Biochemist: This site on a universal stress protein mixes greasy side chains, exposed strand backbone and charges of both signs. How does a 74-residue helical minibinder cover it while compensating the polar groups that lose their water?

The target: MYDHILVPYDGSDEARKGAEHGIELAAALDATVHALYVIDLPGTPRALALRDDEEEMREEYRDYGEEVLANLGTVAEEHGVDYETHFKTGAPSEEIVEFAEGEGMDAIVLGSAFRGKLGNLLGGTTDKVVRTSSIPVISQRMSVNDI

The starting binder: SKFEEMIIKLDKINDKVIKESIKELKYIKANRDKYSPEEVEEMRVKVVEGYFEMLKILFKMHEKTVEEYKKANQ

Folding the sequences together gives this model.
Amino acid sequence: MYDHILVPYDGSDEARKGAEHGIELAAALDATVHALYVIDLPGTPRALALRDDEEEMREEYRDYGEEVLANLGTVAEEHGVDYETHFKTGAPSEEIVEFAEGEGMDAIVLGSAFRGKLGNLLGGTTDKVVRTSSIPVISQRMSVNDI
Amino acid sequence: SKFEEMIIKLDKINDKVIKESIKELKYIKANRDKYSPEEVEEMRVKVVEGYFEMLKILFKMHEKTVEEYKKANQ
């Protein structure tokens, strides 16, 4: 029924709050936490950026993501929650929704909904996931410190 | 500002909804031998789906608040 909880996590403090709530929810449901790190490579159009250092950059992001998800795994272990890690490359909102729907997740738990400048309040990853996901979403509110 | 006050209020309600859902699920887990397996599953589903709907409503209120702020400051 509610056996698989997707927790997108990028290592930020805002994402951490959401991830800890996701772990707590999973513990209460006896569900598995699926932690997802999306590798969002910076920069110019990929067709023009086929450079020698792109693969090295991807590996660095992957290595960081592995460390980030391993850190969250210690929290999952403390709560006695089954924990799986997953990696995708691409635009975060698209990869999160595609993973959740394609892998049969029962819920998505996200951190801060909006961040930064006022102009980003509705266009962020969380907003896009909530609007496009067929999977139920629990979202944390964004910080308004920069408004 | 009144915008910031409303956003903070919505955040607190959102946190409370999440915490209450977890509390109710913990109660069901701790007391499941007082109910049939079917009753336990019905209770769990009702809690989860009911709180997801409340969280969806809160997210829409947050969106509306942000849109009103943007209109007022254009």
């Amino acid at each position: 029924m509610y056996d698989h909880i997707l927790v997108p996590y990028d290592g930020s403090d805002e994402a951490r709050k959401g991830a800890e709530h996701g772990i707590e929810l999973a513990a209460a449901l006896d569900a598995t936490v699926h932690a997802l790190y999306v590798i969002d490579l910076p920069g110019t159009p990929r067709a023009l950026a086929l450079r020698d250092d792109e693969e090295e950059m991807r590996e660095e992001y992957r290595d960081y993501g592995e460390e980030v998800l391993a850190n969250l795994g210690t929290v999952a272990e403390e709560h006695g929650v089954d924990y799986e890690t997953h990696f995708k490359t691409g635009a975060p909102s698209e990869e999160i929704v595609e993973f959740a729907e394609g892998e049969g997740m029962d819920a998505i738990v996200l951190g801060s909904a909006f961040r930064g400048k006022l102009g980003n309040l509705l266009g962020g990853t969380t907003d896009k996931v909530v609007r496009t996901s067929s999977i139920p979403v629990i979202s944390q509110r964004m910080s308004v410190n920069d408004i | 500002s009144k915008f910031e006050e409303m956003i903070i209020k919505l955040d607190k309600i959102n946190d409370k909804v999440i915490k209450e859902s977890i509390k109710e699920l913990k109660y069901i887990k701790a007391n499941r031998d007082k109910y049939s397996p079917e009753e336990v599953e019905e209770m769990r589903v009702k809690v989860v789906e009911g709180y997801f709907e409340m969280l969806k409503i809160l997210f829409k209120m947050h969106e509306k608040t942000v849109e009103e702020y943007k209109k007022a400051n254009q």

Structural biologist: We can compare substitutions in the binder to see. Every structure and binding effect we discuss is a computational prediction, not a measurement.

Biochemist: Binder Leu25 touches target Ala28 and Leu29, and binder Phe59 touches target Asp127 and Val130. Does Leu25→Gln with Phe59→Val give better affinity than the start?

Structural biologist: No, far poorer predicted affinity. The variant finds no reliable placement. Lost nonpolar contact is a plausible cause, though I can't apportion it between the substitutions.

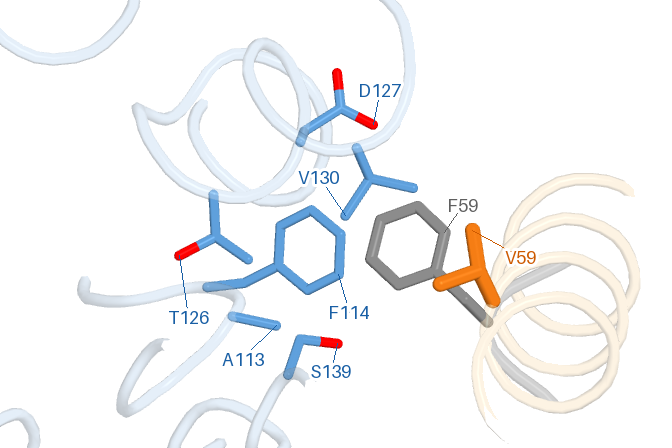
Phe59→Val overlaid on the earlier pose near target Thr126, Asp127 and Val130, with the old side chain gray, the new orange and target residues blue. Here and below, any dashes link polar atoms that lie close in one sampled model; the text counts only contacts that most of the models share.

Biochemist: Binder Asp15 grazes target Lys17, His21 and Gln140, while binder His62 hydrogen-bonds to target Arg141. How would you tag Asp15→Glu with His62→Glu: better, worse or tie?

Structural biologist: Better, as predicted, and it becomes the current lead. Glu15 forms a salt bridge with target Lys17 and a backbone hydrogen bond with target Gln140, while Glu62 pairs with Arg141. Longer reach and complementary charge may both contribute.

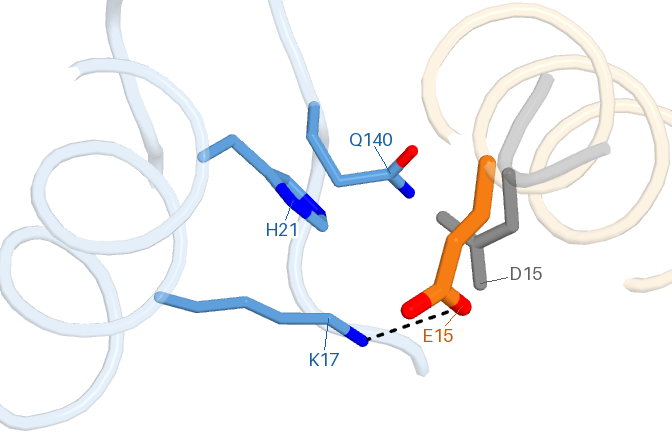
Asp15→Glu beside target Lys17, His21 and Gln140.

Biochemist: Binder Leu55 rests on target Ile138, and binder Tyr69 on target Leu118. Does Leu55→Phe with Tyr69→Phe make a weaker or stronger partner?

Structural biologist: Apparently neither, in the model, so neither is kept. Phe55 spreads over target Val130 and Val137 through Ser139, while Phe69 only brushes target Lys117. Hydrogen bonds to target Gln140 disappear, perhaps offsetting the extra packing.

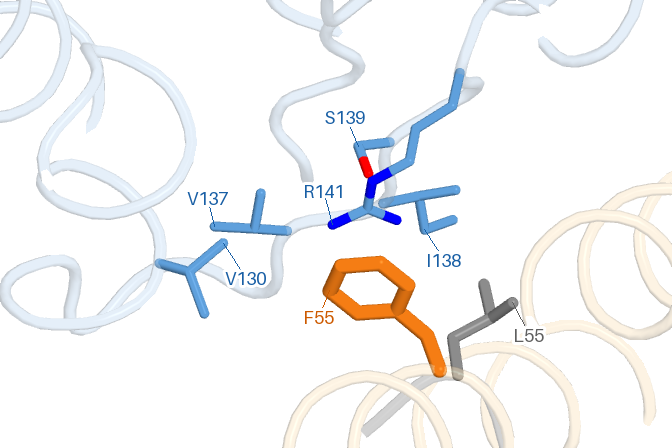
Leu55→Phe beside target Val130, Val137, Ile138 and Ser139.

Biochemist: Binder Ile22 contacts target Glu24 and Leu25, and binder Val48 contacts target Tyr2. If I drop Ile22→Arg with Val48→Met, am I missing a better binder?

Structural biologist: No, drop it; predicted binding declines. Arg22 bonds to target His21 and Glu24, and Met48 reaches target Tyr2, Leu25 and Leu29. Those gains may not repay the loss of isoleucine's packing and the hydrogen bonds to target Gln140.

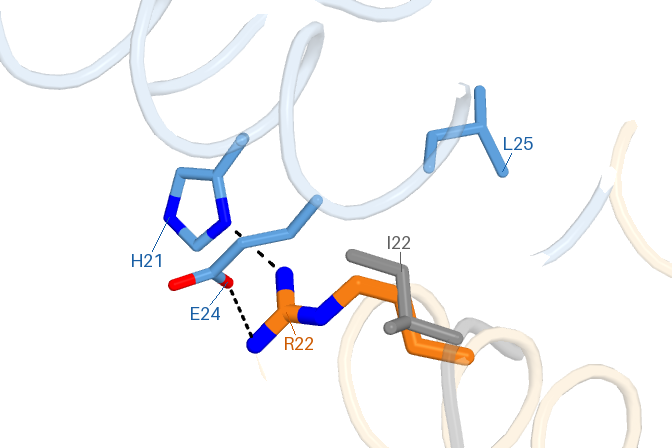
Ile22→Arg beside target His21, Glu24 and Leu25.

Biochemist: Binder Arg32 forms a salt bridge with target Asp30. Would Arg32→His hurt binding?

Structural biologist: Yes, it's predicted to hurt. His32 makes no lasting contact, probably because it is too short and too rarely charged to replace arginine.

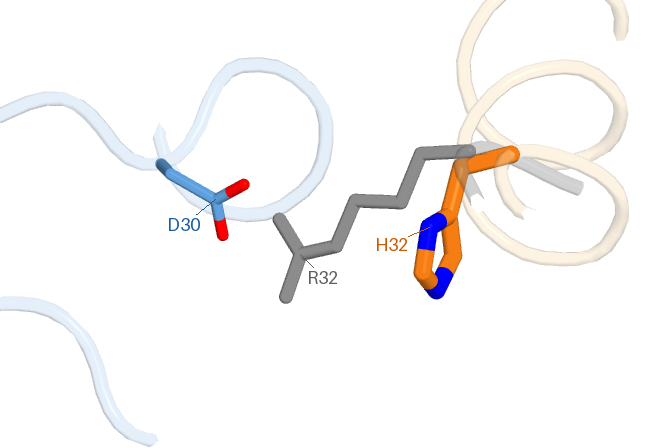
Arg32→His beside target Asp30.

Biochemist: Binder Glu15 engages target Lys17 and Gln140. Does Glu15→Ser give better affinity than the current lead has?

Structural biologist: No, poorer computed affinity. Serine holds neither partner, which suggests that this position needs glutamate's reach and charge.

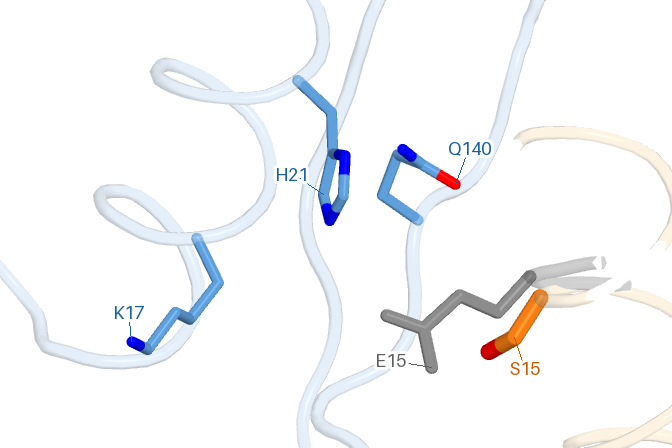
Glu15→Ser beside target Lys17, His21 and Gln140.

Biochemist: Binder Asn14 hydrogen-bonds to the target's Ser139 backbone and Gln140, and binder Glu41 touches target Met1. Is Asn14→Ser with Glu41→Ile better, worse or a tie?

Structural biologist: Far worse by prediction, with no dependable bound arrangement. Serine may be too short to reach the strand, but this trial doesn't isolate it.

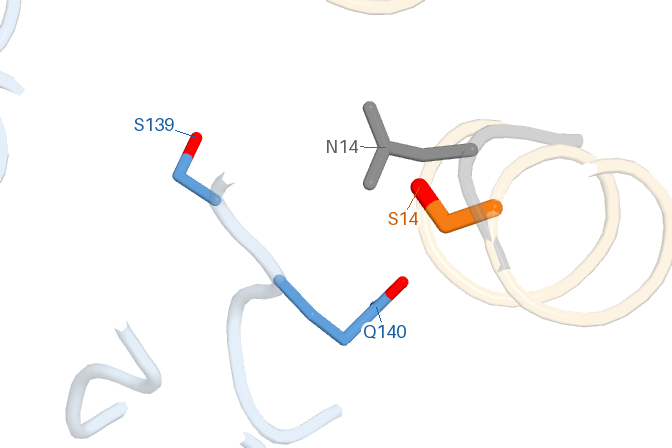
Asn14→Ser overlaid on the earlier pose beside target Ser139 and Gln140.

Biochemist: Binder Phe52 sits against target Tyr2, Ala107, Pro136 and Ile138. Is the Phe52→Val variant a weaker or stronger partner?

Structural biologist: Neither, the predictions suggest, so Phe52 stays. Valine still touches Pro136 and Ile138, which may be the part of this nonpolar patch that matters most.

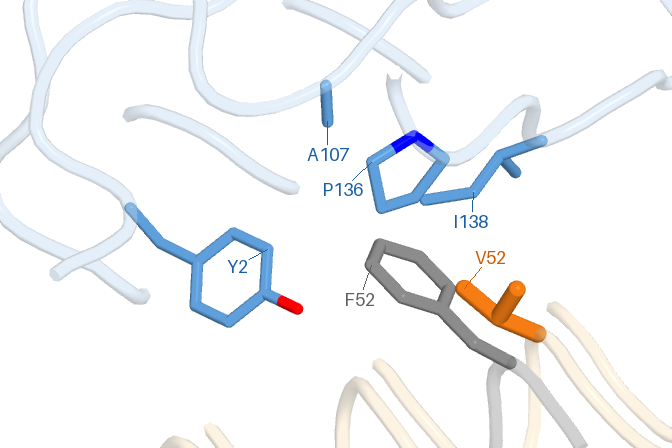
Phe52→Val beside target Tyr2, Ala107, Pro136 and Ile138.

Biochemist: Binder Lys29 bonds to the target's Ala27 backbone and Asp30. Binder Glu63 touches target Leu122 and pairs with target Arg131. Would skipping Lys29→Asp with Glu63→Phe mean missing a better binder?

Structural biologist: No, modelled binding falls sharply, and no convincing complex emerges. Both salt bridges are presumably lost, and Asp29 could repel target Asp30, but either substitution might be responsible.

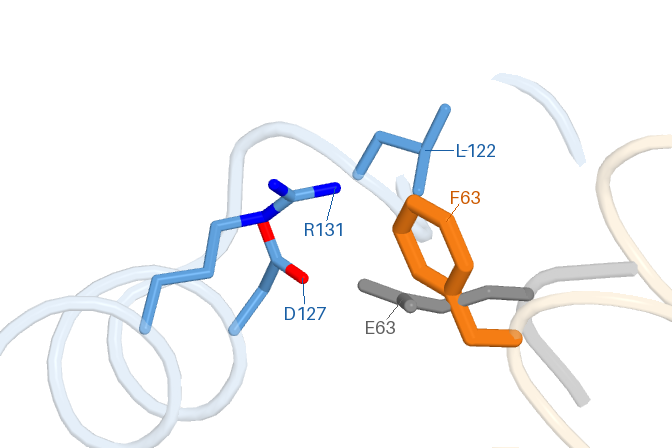
Glu63→Phe beside target Leu122, Asp127 and Arg131.

Biochemist: Binder Tyr51 has no consistent partner, while binder Glu63 has target Leu122 and Arg131. Would Tyr51→Leu with Glu63→Arg hurt binding?

Structural biologist: No, it's expected to help greatly, and both enter the current lead. Leu51 settles on target Ile138. Arg63 keeps Leu122 and forms a salt bridge with target Asp127, despite the positive Arg131 nearby. The packing, the new charge pair or both could explain it.

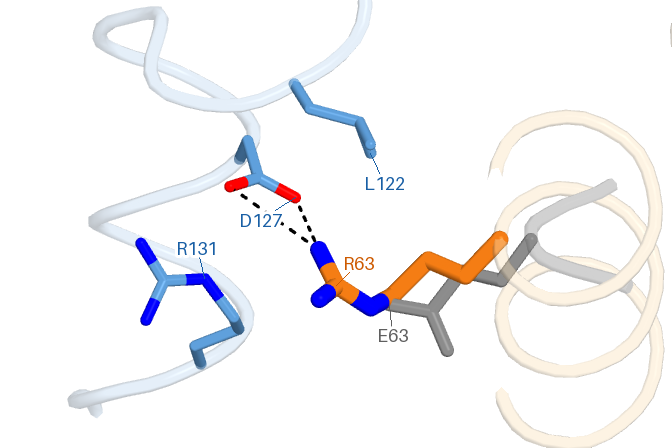
Glu63→Arg beside target Leu122, Asp127 and Arg131.

Biochemist: Binder Phe52 still covers target Tyr2, Ala107, Pro136 and Ile138. Does Phe52→Arg improve affinity?

Structural biologist: No, predicted affinity is poorer. Arginine retains only Pro136. Since valine is tolerated, the likely trouble is putting charge on a nonpolar patch rather than losing the ring.

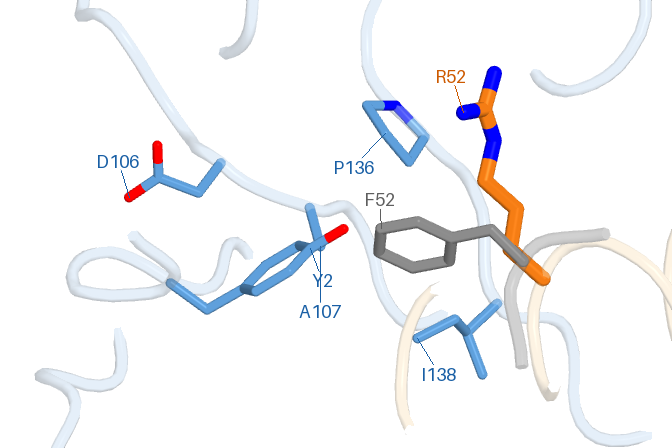
Phe52→Arg beside target Tyr2, Ala107, Pro136 and Ile138.

Biochemist: Binder Ile7 has no persistent contact in the current lead. Better, worse or tie for Ile7→Trp?

Structural biologist: Worse, as computed. Yet tryptophan reaches target Leu118, Leu121 and Arg141, with a backbone hydrogen bond to the last. The contacts don't explain the decline.

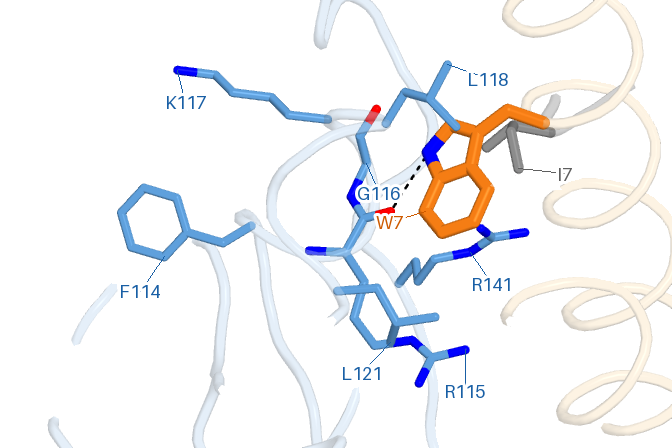
Ile7→Trp beside target Leu118, Leu121 and Arg141.

Biochemist: Binder Glu15 holds target Lys17 and Gln140, and binder Lys29 meets target Ala27, Ala28 and Asp30. Is the partner with Glu15→Ser and Lys29→Leu weaker or stronger?

Structural biologist: Much weaker, it appears from the prediction, and its placement is uncertain. Ser15 alone is unfavorable in an earlier trial, and removing another salt bridge may compound that.

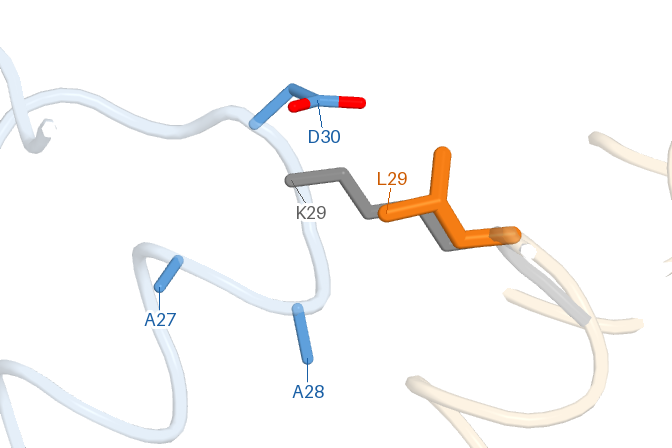
Lys29→Leu overlaid on the earlier pose beside target Ala27, Ala28 and Asp30.

Biochemist: Binder Asn14 bonds to the target's Ser139 backbone and Gln140. Would I miss a better binder by leaving out Asn14→His?

Structural biologist: No, leave it out; predicted binding drops steeply. Histidine merely skims target Ser139 and Arg141. Its ring probably can't reproduce the amide's hydrogen-bond geometry against the strand.

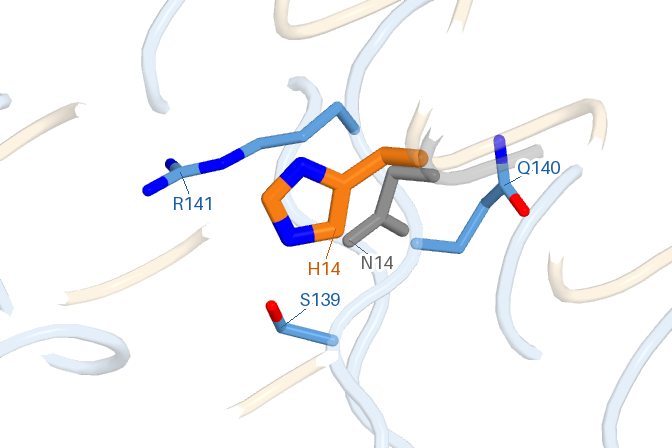
Asn14→His beside target Ser139, Gln140 and Arg141.

Biochemist: Binder Leu55 leans on target Ile138. Would Leu55→Trp hurt how the binder sticks?

Structural biologist: No real effect is predicted, so it isn't adopted. Tryptophan covers target Val130 and Val137 through Ser139, and hydrogen-bonds to the Ser139 backbone. As with phenylalanine, added bulk seems to buy little.

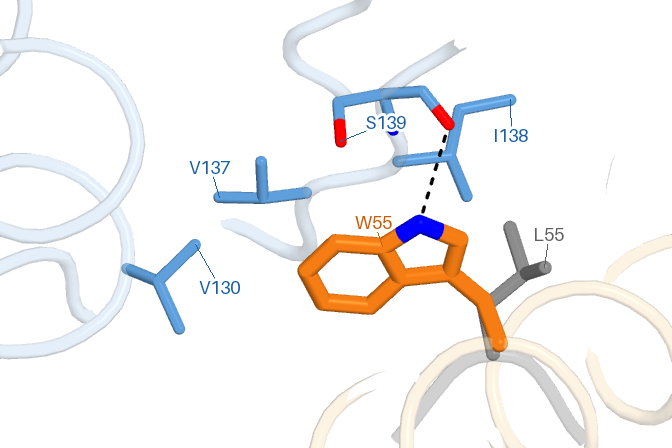
Leu55→Trp beside target Val130, Val137, Ile138 and Ser139.

Biochemist: Binder Ile18 lies against target His21 and Ile138. Does Ile18→Ala give better affinity?

Structural biologist: No, poorer modelled affinity. Alanine loses both contacts, probably leaving a gap where isoleucine buries nonpolar surface.

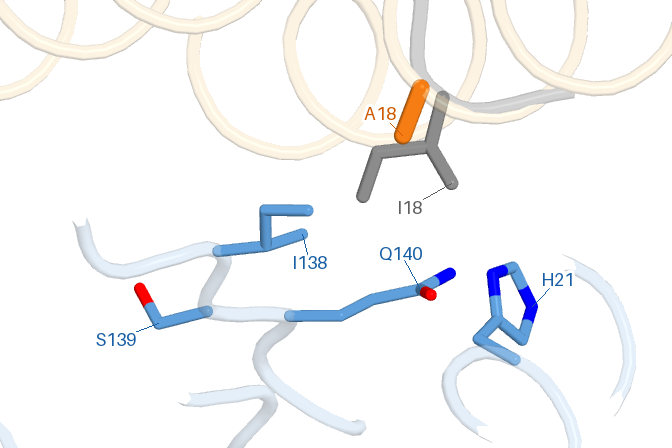
Ile18→Ala beside target His21 and Ile138.

Biochemist: Back to binder Leu55, on target Ile138. How do you tag Leu55→Glu: better, worse or tie?

Structural biologist: Better in the prediction, making it the current lead. Glutamate keeps the Ile138 contact and hydrogen-bonds to the target's Ser139 backbone. Binder Glu49 and Lys70 gain bonds to target Tyr2 and Gly119, respectively. Satisfying the backbone without a bulky ring may help, but tryptophan also bonds there without benefit, so that bond alone isn't the explanation.

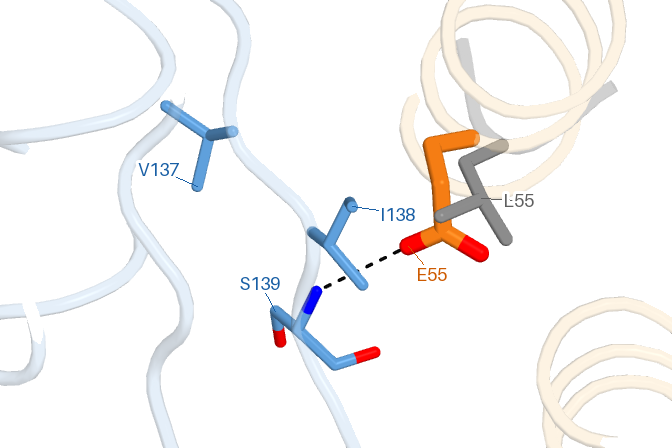
Leu55→Glu beside target Val137, Ile138 and Ser139.

Biochemist: Binder Phe52 occupies the patch around target Pro136, and binder Glu55 meets target Ile138 and Ser139. Does Phe52→Lys with Glu55→Ile make a weaker or stronger partner?

Structural biologist: Far weaker, by prediction. The binder shifts, with Lys52 touching only target Tyr2, and Ile55 touching target Tyr2 and Ile138. Binder Asn14 loses its strand hydrogen bond and binder Glu15 its salt bridge. Charge on the nonpolar patch and the loss of Glu55 could both contribute.

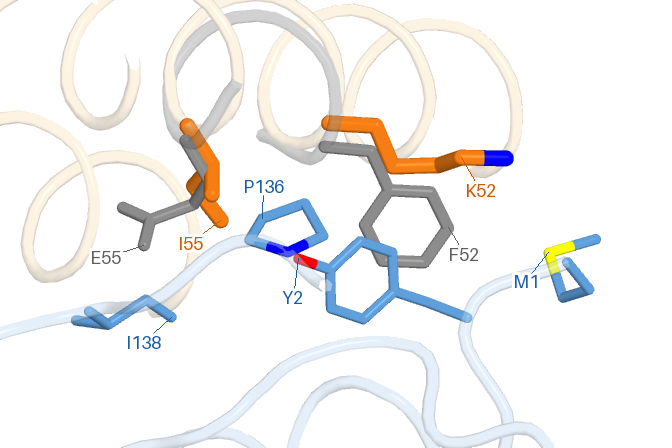
Phe52→Lys and Glu55→Ile near target Met1, Tyr2, Pro136 and Ile138, with the old binder overlaid on the new pose.

Biochemist: Which design ranks best overall?

Structural biologist: The one carrying Asp15→Glu, Tyr51→Leu, Leu55→Glu, His62→Glu and Glu63→Arg. It is predicted to bind far better than the start, with a confidently modelled interface.

Its sequence: SKFEEMIIKLDKINEKVIKESIKELKYIKANRDKYSPEEVEEMRVKVVEGLFEMEKILFKMERKTVEEYKKANQ

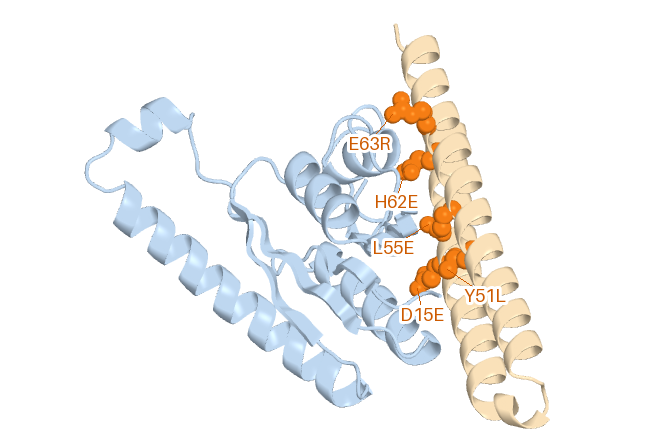
The final complex, with the target pale blue, the binder pale orange and side chains that differ from the start as orange spheres.

Biochemist: So what does this target want from a binder?

Structural biologist: The predictions favor nonpolar cover around target Ile138, from binder Ile18, Leu51 and Phe52, with valine tolerated at 52. Beside that, they favor binder Asn14 and Glu55 hydrogen-bonding to the target's Ser139 backbone.

Farther out, they favor matched charges: binder Glu15 with target Lys17, binder Glu62 with target Arg141, binder Arg63 with target Asp127, and binder Lys29 and Arg32 toward target Asp30. The evidence for binder positions 29, 51, 62 and 63 comes only from paired substitutions, as does the case for keeping binder Leu25 and Phe59.

In the binder, they disfavor positive charge at 52, small side chains at 15 or 18, histidine at 14 or 32, and tryptophan at 7. Aromatic rings at 55 add contacts without a predicted gain, so choose a side chain for its fit and chemistry before its size.